Biochemist: The target is a DUF4177 domain-containing protein from Chloroflexota, possibly just one domain of it: MTKWEYMYAKAYKEKIEEINGKDVGVFKPQGFLGGIMEGQPEVSEFLEKSGQDGWEVVGICPASEGASYWRLILKRPIS

The starting binder is a nanobody, numbered sequentially along its chain: QVQLVESGGGLVQAGDSLRVSCAGSGFTFKEYSMGWFRQAPGKEREFVASINPYFVINYADSVRGRFTISRDNAESMMYLQMNSLKPEDTAVYYCAAGQGITLSGDRLSEVNYWGQGTQVTVSS

The predicted pose of the binder on its target:
């Protein structure tokens, strides 16, 4: 019997912000007042890499946090 | 050729802190999920902590709140800060790398590469 594991992602517009309830990425200061967010992928990049790891999108929906927030549900078989 | 090299192990007393490090080479470090496992004599190797390319972190329940995993992708280094050490933490600690990106409940289950290990001994 095939068993499944699931991944739940939250996005704001085109950026993944959370995976399984945990914040994605880390802010790295650069220079005086600036910095970059390291490790926060665009949704398209996330889907490409997730697909390479055997994940399939099985659903998307708006998120209750407000406009432009949405969730993705992915699954893959447990081997 | 992929290499993972641990360092920083040693003998400490219960309640002490210790930091172990892992240097990675021969692969694109930032694209890999990284983790720590440990093995005490006569026991199976067990998961300790992991940090994926998106900085999503997982800990074993036995170390949560005492251990902190981190990574420095610019230096290809991973660290494990171990605070409030107990004799039960005595083990060989192994650095691990896997290409999987993220996992609910998957604590770096597909390890592609292992380090040689570093001994951590906590005396009472």
């Amino acid at each position: 019997m095939t068993k499944w594991e699931y991944m739940y992602a939250k996005a704001y517009k085109e950026k993944i912000e959370e995976i399984n309830g945990k914040d994605v990425g880390v802010f790295k200061p650069q220079g005086f007042l600036g910095g970059i967010m390291e490790g926060q992928p665009e949704v398209s990049e996330f889907l490409e890499k997730s697909g390479q790891d055997g994940w399939e999108v099985v659903g998307i929906c708006p998120a209750s946090e407000g406009a432009s927030y949405w969730r993705l549900i992915l699954k893959r078989p447990i081997s | 050729q992929v290499q993972l090299v641990e360092s920083g192990g040693g003998l400490v007393q219960a309640g002490d802190s210790l930091r172990v490090s892992c240097a990675g080479s021969g692969f694109t470090f930032k694209e890999y999920s990284m983790g720590w496992f440990r093995q005490a004599p006569g026991k199976e190797r067990e998961f300790v902590a992991s940090i994926n390319p998106y900085f999503v972190i997982n800990y074993a329940d036995s170390v949560r709140g005492r251990f902190t995993i981190s990574r420095d992708n610019a230096e290809s280094m991973m660290y494990l800060q171990m605070n409030s050490l107990k004799p039960e933490d005595t083990a060989v600690y192994y650095c691990a790398a896997g290409q999987g990106i993220t996992l609910s409940g998957d604590r770096l289950s597909e390890v592609n590469y292992w380090g040689q290990g570093t001994q951590v001994t906590v005396s009472s």

How does it sit?

Structural biologist: All structures and outcomes here are computed predictions, plausible but unverified by measurement. The binder's CDR2, including Y54 and F55, lies against target loops and neighboring side chains, with I57 and N58 hydrogen-bonding to target K22. Framework N73 hydrogen-bonds to target E38, and I101 in CDR3 rests on target helix residues K49 and S50. This design is the initial baseline.

Biochemist: What does Y to N at position 54 do?

Structural biologist: Y54 nestles against target I19, V24, P41 and F46, and shares a backbone hydrogen bond with G25. The substitution is predicted to be very harmful. No reliable pose emerges, perhaps because small, polar asparagine cannot cover that hydrophobic patch.

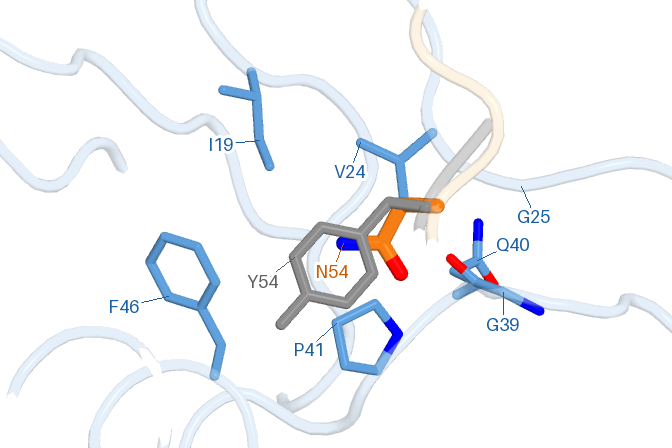
Y to N at position 54, overlaid on the earlier pose near target I19, V24, P41 and F46, with the old side chain gray, the new one orange and target residues blue. Each close-up shows one of several predicted models, with close polar atoms joined by dashes; a bond that most other predictions lack is treated as absent in the text.

Biochemist: And Y to L at position 54?

Structural biologist: Replacing the same ring on that patch, it is far inferior by the score. The binder again lacks a credible placement, so hydrophobicity alone seems insufficient.

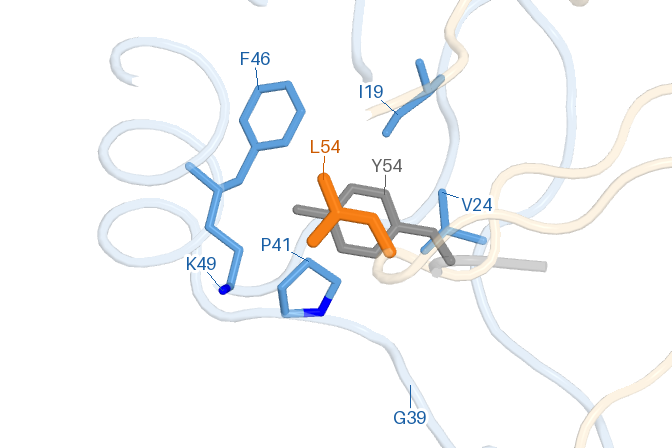
Y to L at position 54, with target I19, V24, P41 and F46.

Biochemist: What about T to P at position 102, in CDR3?

Structural biologist: T102 has no lasting target contact, yet the modelled interaction gets much weaker. The pose becomes uncertain. Contacts don't explain this, though proline may distort the loop beside I101.

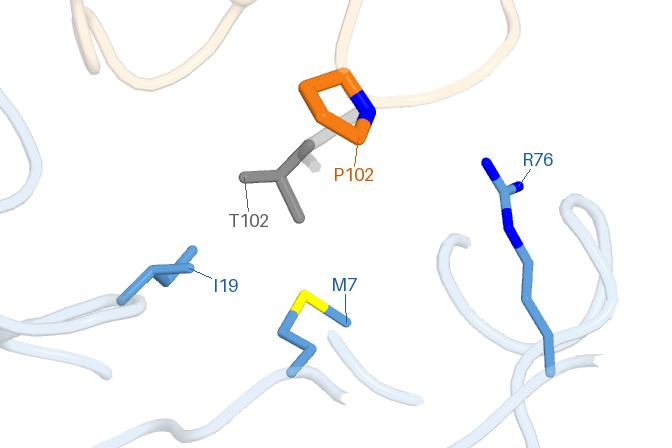
T to P at position 102, overlaid on the earlier pose near target M7, I19 and R76.

Biochemist: Next is D to E at position 106.

Structural biologist: D106, also in CDR3, makes no consistent contact. This substitution is predicted to be beneficial and enters the baseline. E106 stays clear of the target too, but neighboring R107 gains a salt bridge with target E5 and a hydrogen bond to the P77 backbone, while approaching positively charged R76. The effect is probably indirect, through loop positioning.

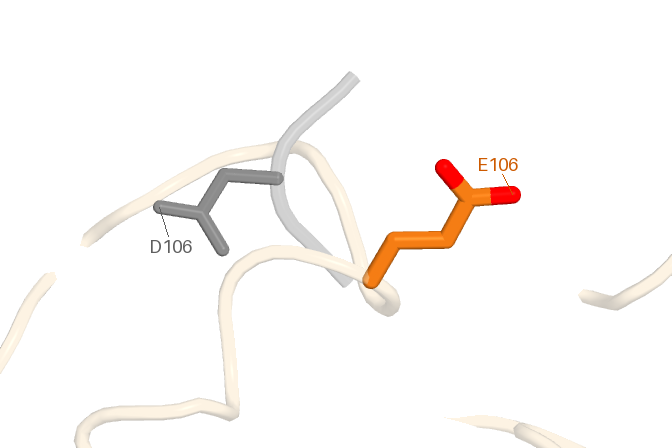
D to E at position 106, with the old binder overlaid on the new pose and no target residue close enough to draw.

Biochemist: How does Y to H at position 54 fare?

Structural biologist: It exchanges the ring lying on target I19, V24, P41 and F46 for another, and is predicted to destabilize the complex greatly. No dependable pose results. Histidine may be too small and polar for the patch.

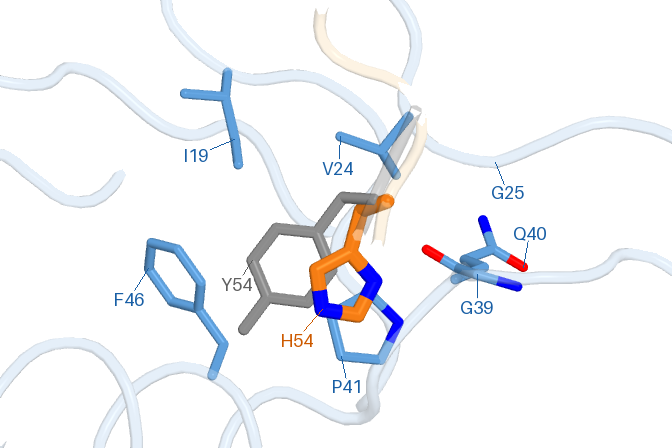
Y to H at position 54, overlaid on the earlier pose near target I19, V24, P41 and F46.

Biochemist: And P to L at position 53, in CDR2?

Structural biologist: The binder's P53 only grazes target G39. The candidate is superior by the score and becomes the baseline. L53 brushes G39 and K49, and binder T102 gains a hydrogen bond to target R76, while binder E31 loses a backbone hydrogen bond to K49. Such light contact explains little, but removing proline may let the loops settle differently.

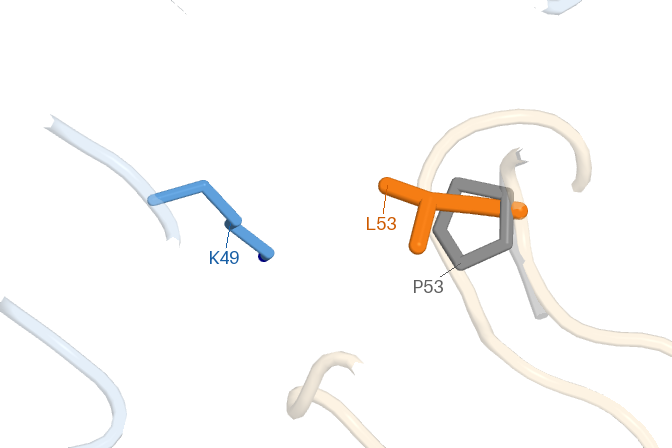
P to L at position 53, with target K49.

Biochemist: What happens with R to L at position 107?

Structural biologist: R107 pairs with target E5 and bonds to the P77 backbone, close to R76. The modelled interaction gets weaker. Leucine holds no stable contact, suggesting that arginine's polar bonds outweigh any repulsion from R76.

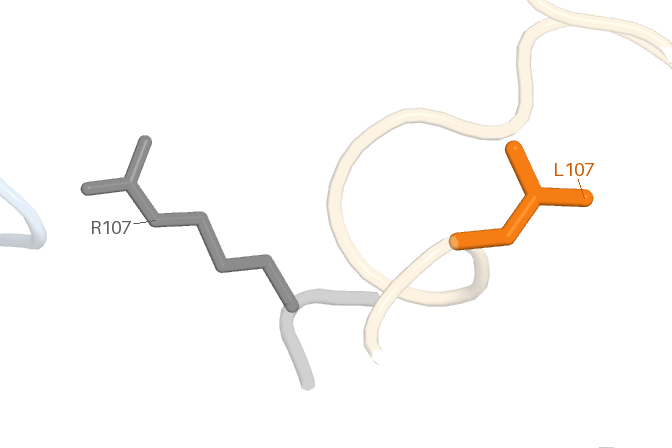
R to L at position 107, with the old binder overlaid on the new pose and no target residue close enough to draw.

Biochemist: Then G to R at position 98?

Structural biologist: G98, in CDR3, has no persistent partner on the target. The substitution is predicted to stabilize the complex and is carried forward. R98 forms a salt bridge with target D53, the likely source of the gain, despite lying near R76. Binder E31 also pairs with target K49 and R107 settles against I78, although binder Q99 loses its backbone hydrogen bond to K49.

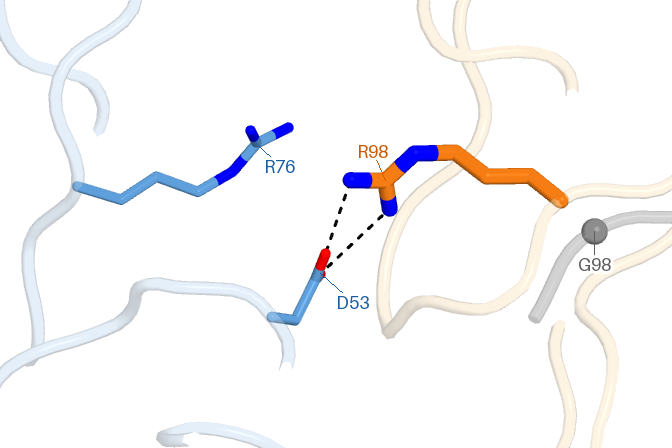
G to R at position 98, with target D53 and R76.

Biochemist: What of E to N at position 110?

Structural biologist: E110, in CDR3, makes a salt bridge with target R76. This is predicted to be strongly deleterious. N110 keeps no regular contact, and although binder L53 now leans on target K49, I101 leaves K49 and R107 leaves I78. The negative charge plausibly offsets the crowding of R98 and R107 around target R76.

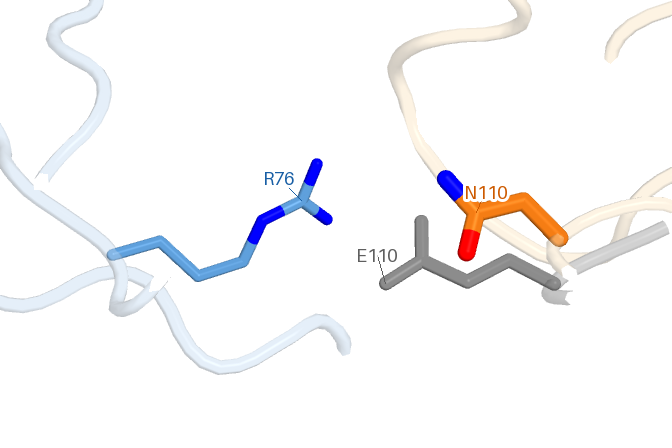
E to N at position 110, with target R76.

Biochemist: And Y to V at position 54?

Structural biologist: The tyrosine still covers the target patch around V24 and F46. With valine, the modelled interaction gets far weaker. No trustworthy pose is found, and a short, branched side chain presumably cannot span the patch.

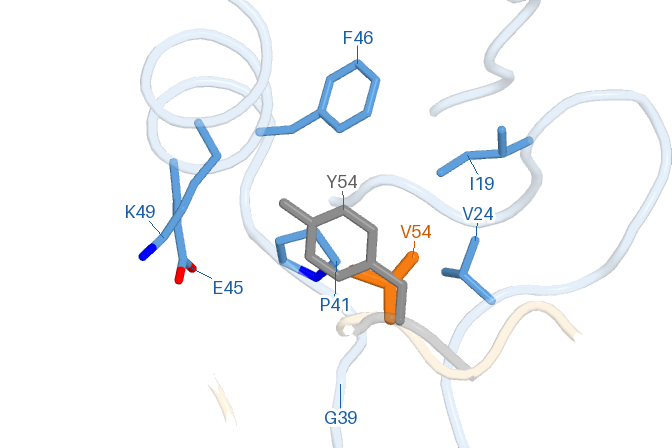
Y to V at position 54, with target I19, V24, P41 and F46.

Biochemist: What does F to D at position 55 do?

Structural biologist: F55 lies across target G25, V26, E38 and G39. The substitution is predicted to be highly harmful. D55 makes no sustained contact. Binder R107 comes against target R76, but the E31 salt bridge, Y54's backbone bond and V56's contact with target V24 all go. Aspartate likely offers too little nonpolar surface and may be repelled by E38.

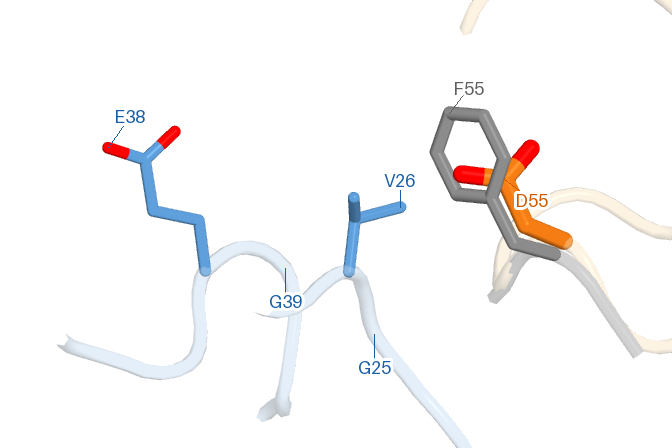
F to D at position 55, with target G25, V26, E38 and G39.

Biochemist: How about Y to R at position 54?

Structural biologist: In place of the ring against target I19, V24, P41 and F46, arginine is much inferior by the score. The model cannot place the binder with confidence. Length apparently cannot replace a broad ring, and charge suits this patch poorly.

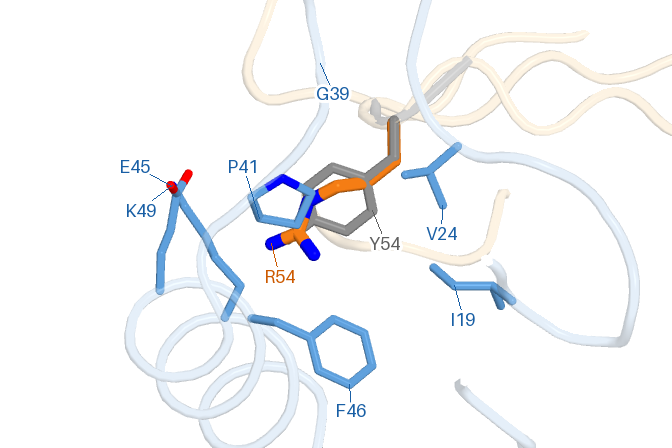
Y to R at position 54, overlaid on the earlier pose near target I19, V24, P41 and F46.

Biochemist: And G to W at position 100?

Structural biologist: G100, in CDR3, just skims target D53. Tryptophan is predicted to destabilize the complex severely. It presses against target Q52 and D53, while binder T102 loses its hydrogen bond to R76. The added bulk, or the loss of glycine's flexibility, may shift the loop.

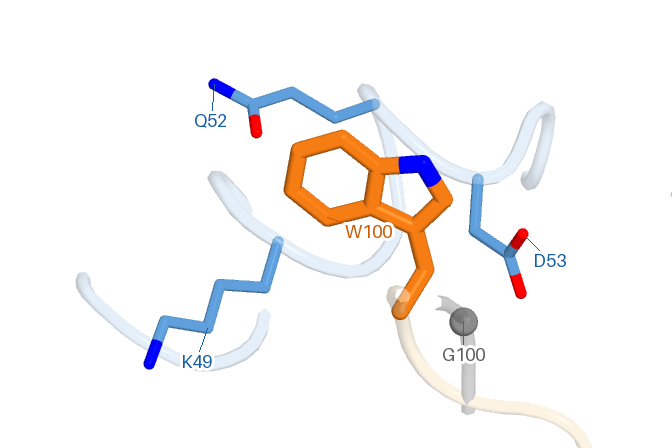
G to W at position 100, with target K49, Q52 and D53.

Biochemist: What about R to Q at position 98?

Structural biologist: R98 pairs with target D53, near R76. The change is predicted to be very deleterious. Q98 has no firm contact, and binder E110 now sits near like-charged D53. R107 gains contact with target R76 and a hydrogen bond to S79 but leaves I78, while I101 loses K49 and T102 loses R76. The salt bridge seems to hold CDR3 in register.

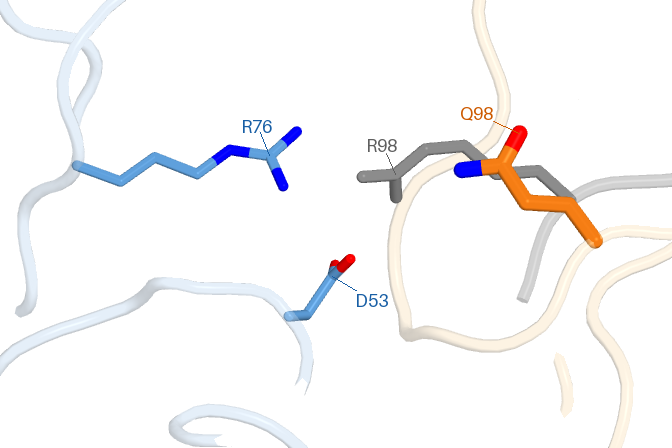
R to Q at position 98, with target D53 and R76.

Biochemist: And R to H at position 98?

Structural biologist: This replaces the same partner of target D53, and the modelled interaction gets much weaker. H98 hardly reaches D53. Binder L53 gains contact with target K49, but the E31 salt bridge and T102 hydrogen bond disappear. Histidine, shorter and mostly uncharged, probably cannot stand in for arginine.

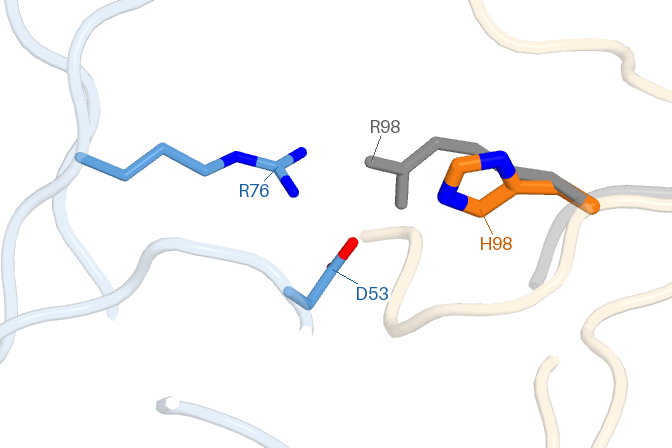
R to H at position 98, with target D53 and R76.

Biochemist: What happens with F to M at position 55?

Structural biologist: F55 covers target G25, V26, E38 and G39. The candidate is inferior by the score, though less so than aspartate. M55 keeps all these contacts except G39, and binder T102 loses its bond to target R76. A flexible nonpolar chain seems only a partial replacement for a flat ring.

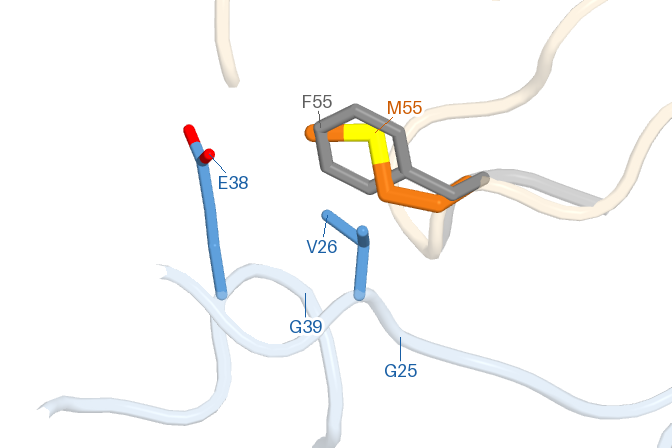
F to M at position 55, with target G25, V26, E38 and G39.

Biochemist: And Y to Q at position 54?

Structural biologist: Giving up the ring on target I19, V24, P41 and F46 for glutamine is predicted to be extremely harmful. No convincing pose appears. Like the other replacements, it lacks the large aromatic face this site seems to need.

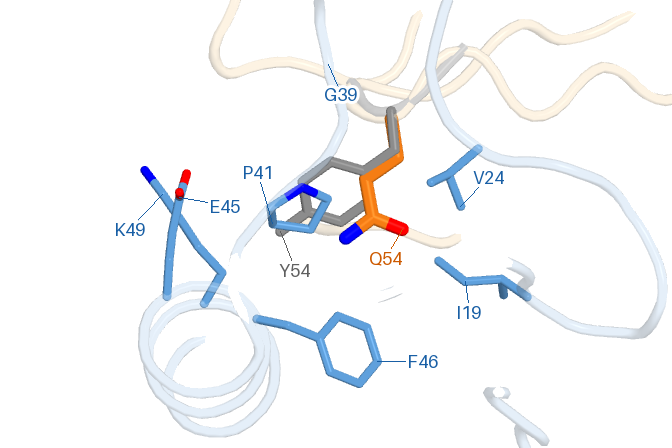
Y to Q at position 54, with target I19, V24, P41 and F46.

Biochemist: Which design comes out best overall?

Structural biologist: The one combining D to E at position 106, P to L at position 53 and G to R at position 98. It is far superior to the start by the score, with a confidently predicted interface: QVQLVESGGGLVQAGDSLRVSCAGSGFTFKEYSMGWFRQAPGKEREFVASINLYFVINYADSVRGRFTISRDNAESMMYLQMNSLKPEDTAVYYCAARQGITLSGERLSEVNYWGQGTQVTVSS

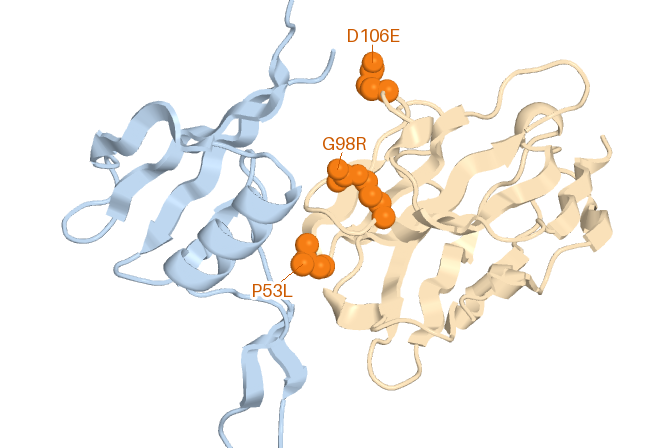
The whole final complex, with the target pale blue, the binder pale orange and side chains that differ from the start as orange spheres.

Biochemist: So what does this target want from a binder?

Structural biologist: The predictions favor large aromatic side chains in CDR2: Y54 on the target's I19, V24, P41 and F46, and F55 across G25, V26, E38 and G39. In CDR3 they favor complementary charges, with R98 facing target D53, R107 facing E5 and E110 facing R76. Binder L53 and E106 appear to help indirectly. Binder I101 against the target helix and E31 paired with K49 also contribute contacts, though neither is varied.

The predictions disfavor replacing either ring with an aliphatic, smaller polar or charged side chain, and likewise neutralizing those CDR3 charges. They also argue against tryptophan at binder position 100 and proline at 102, where even residues with little target contact may set the loop's shape.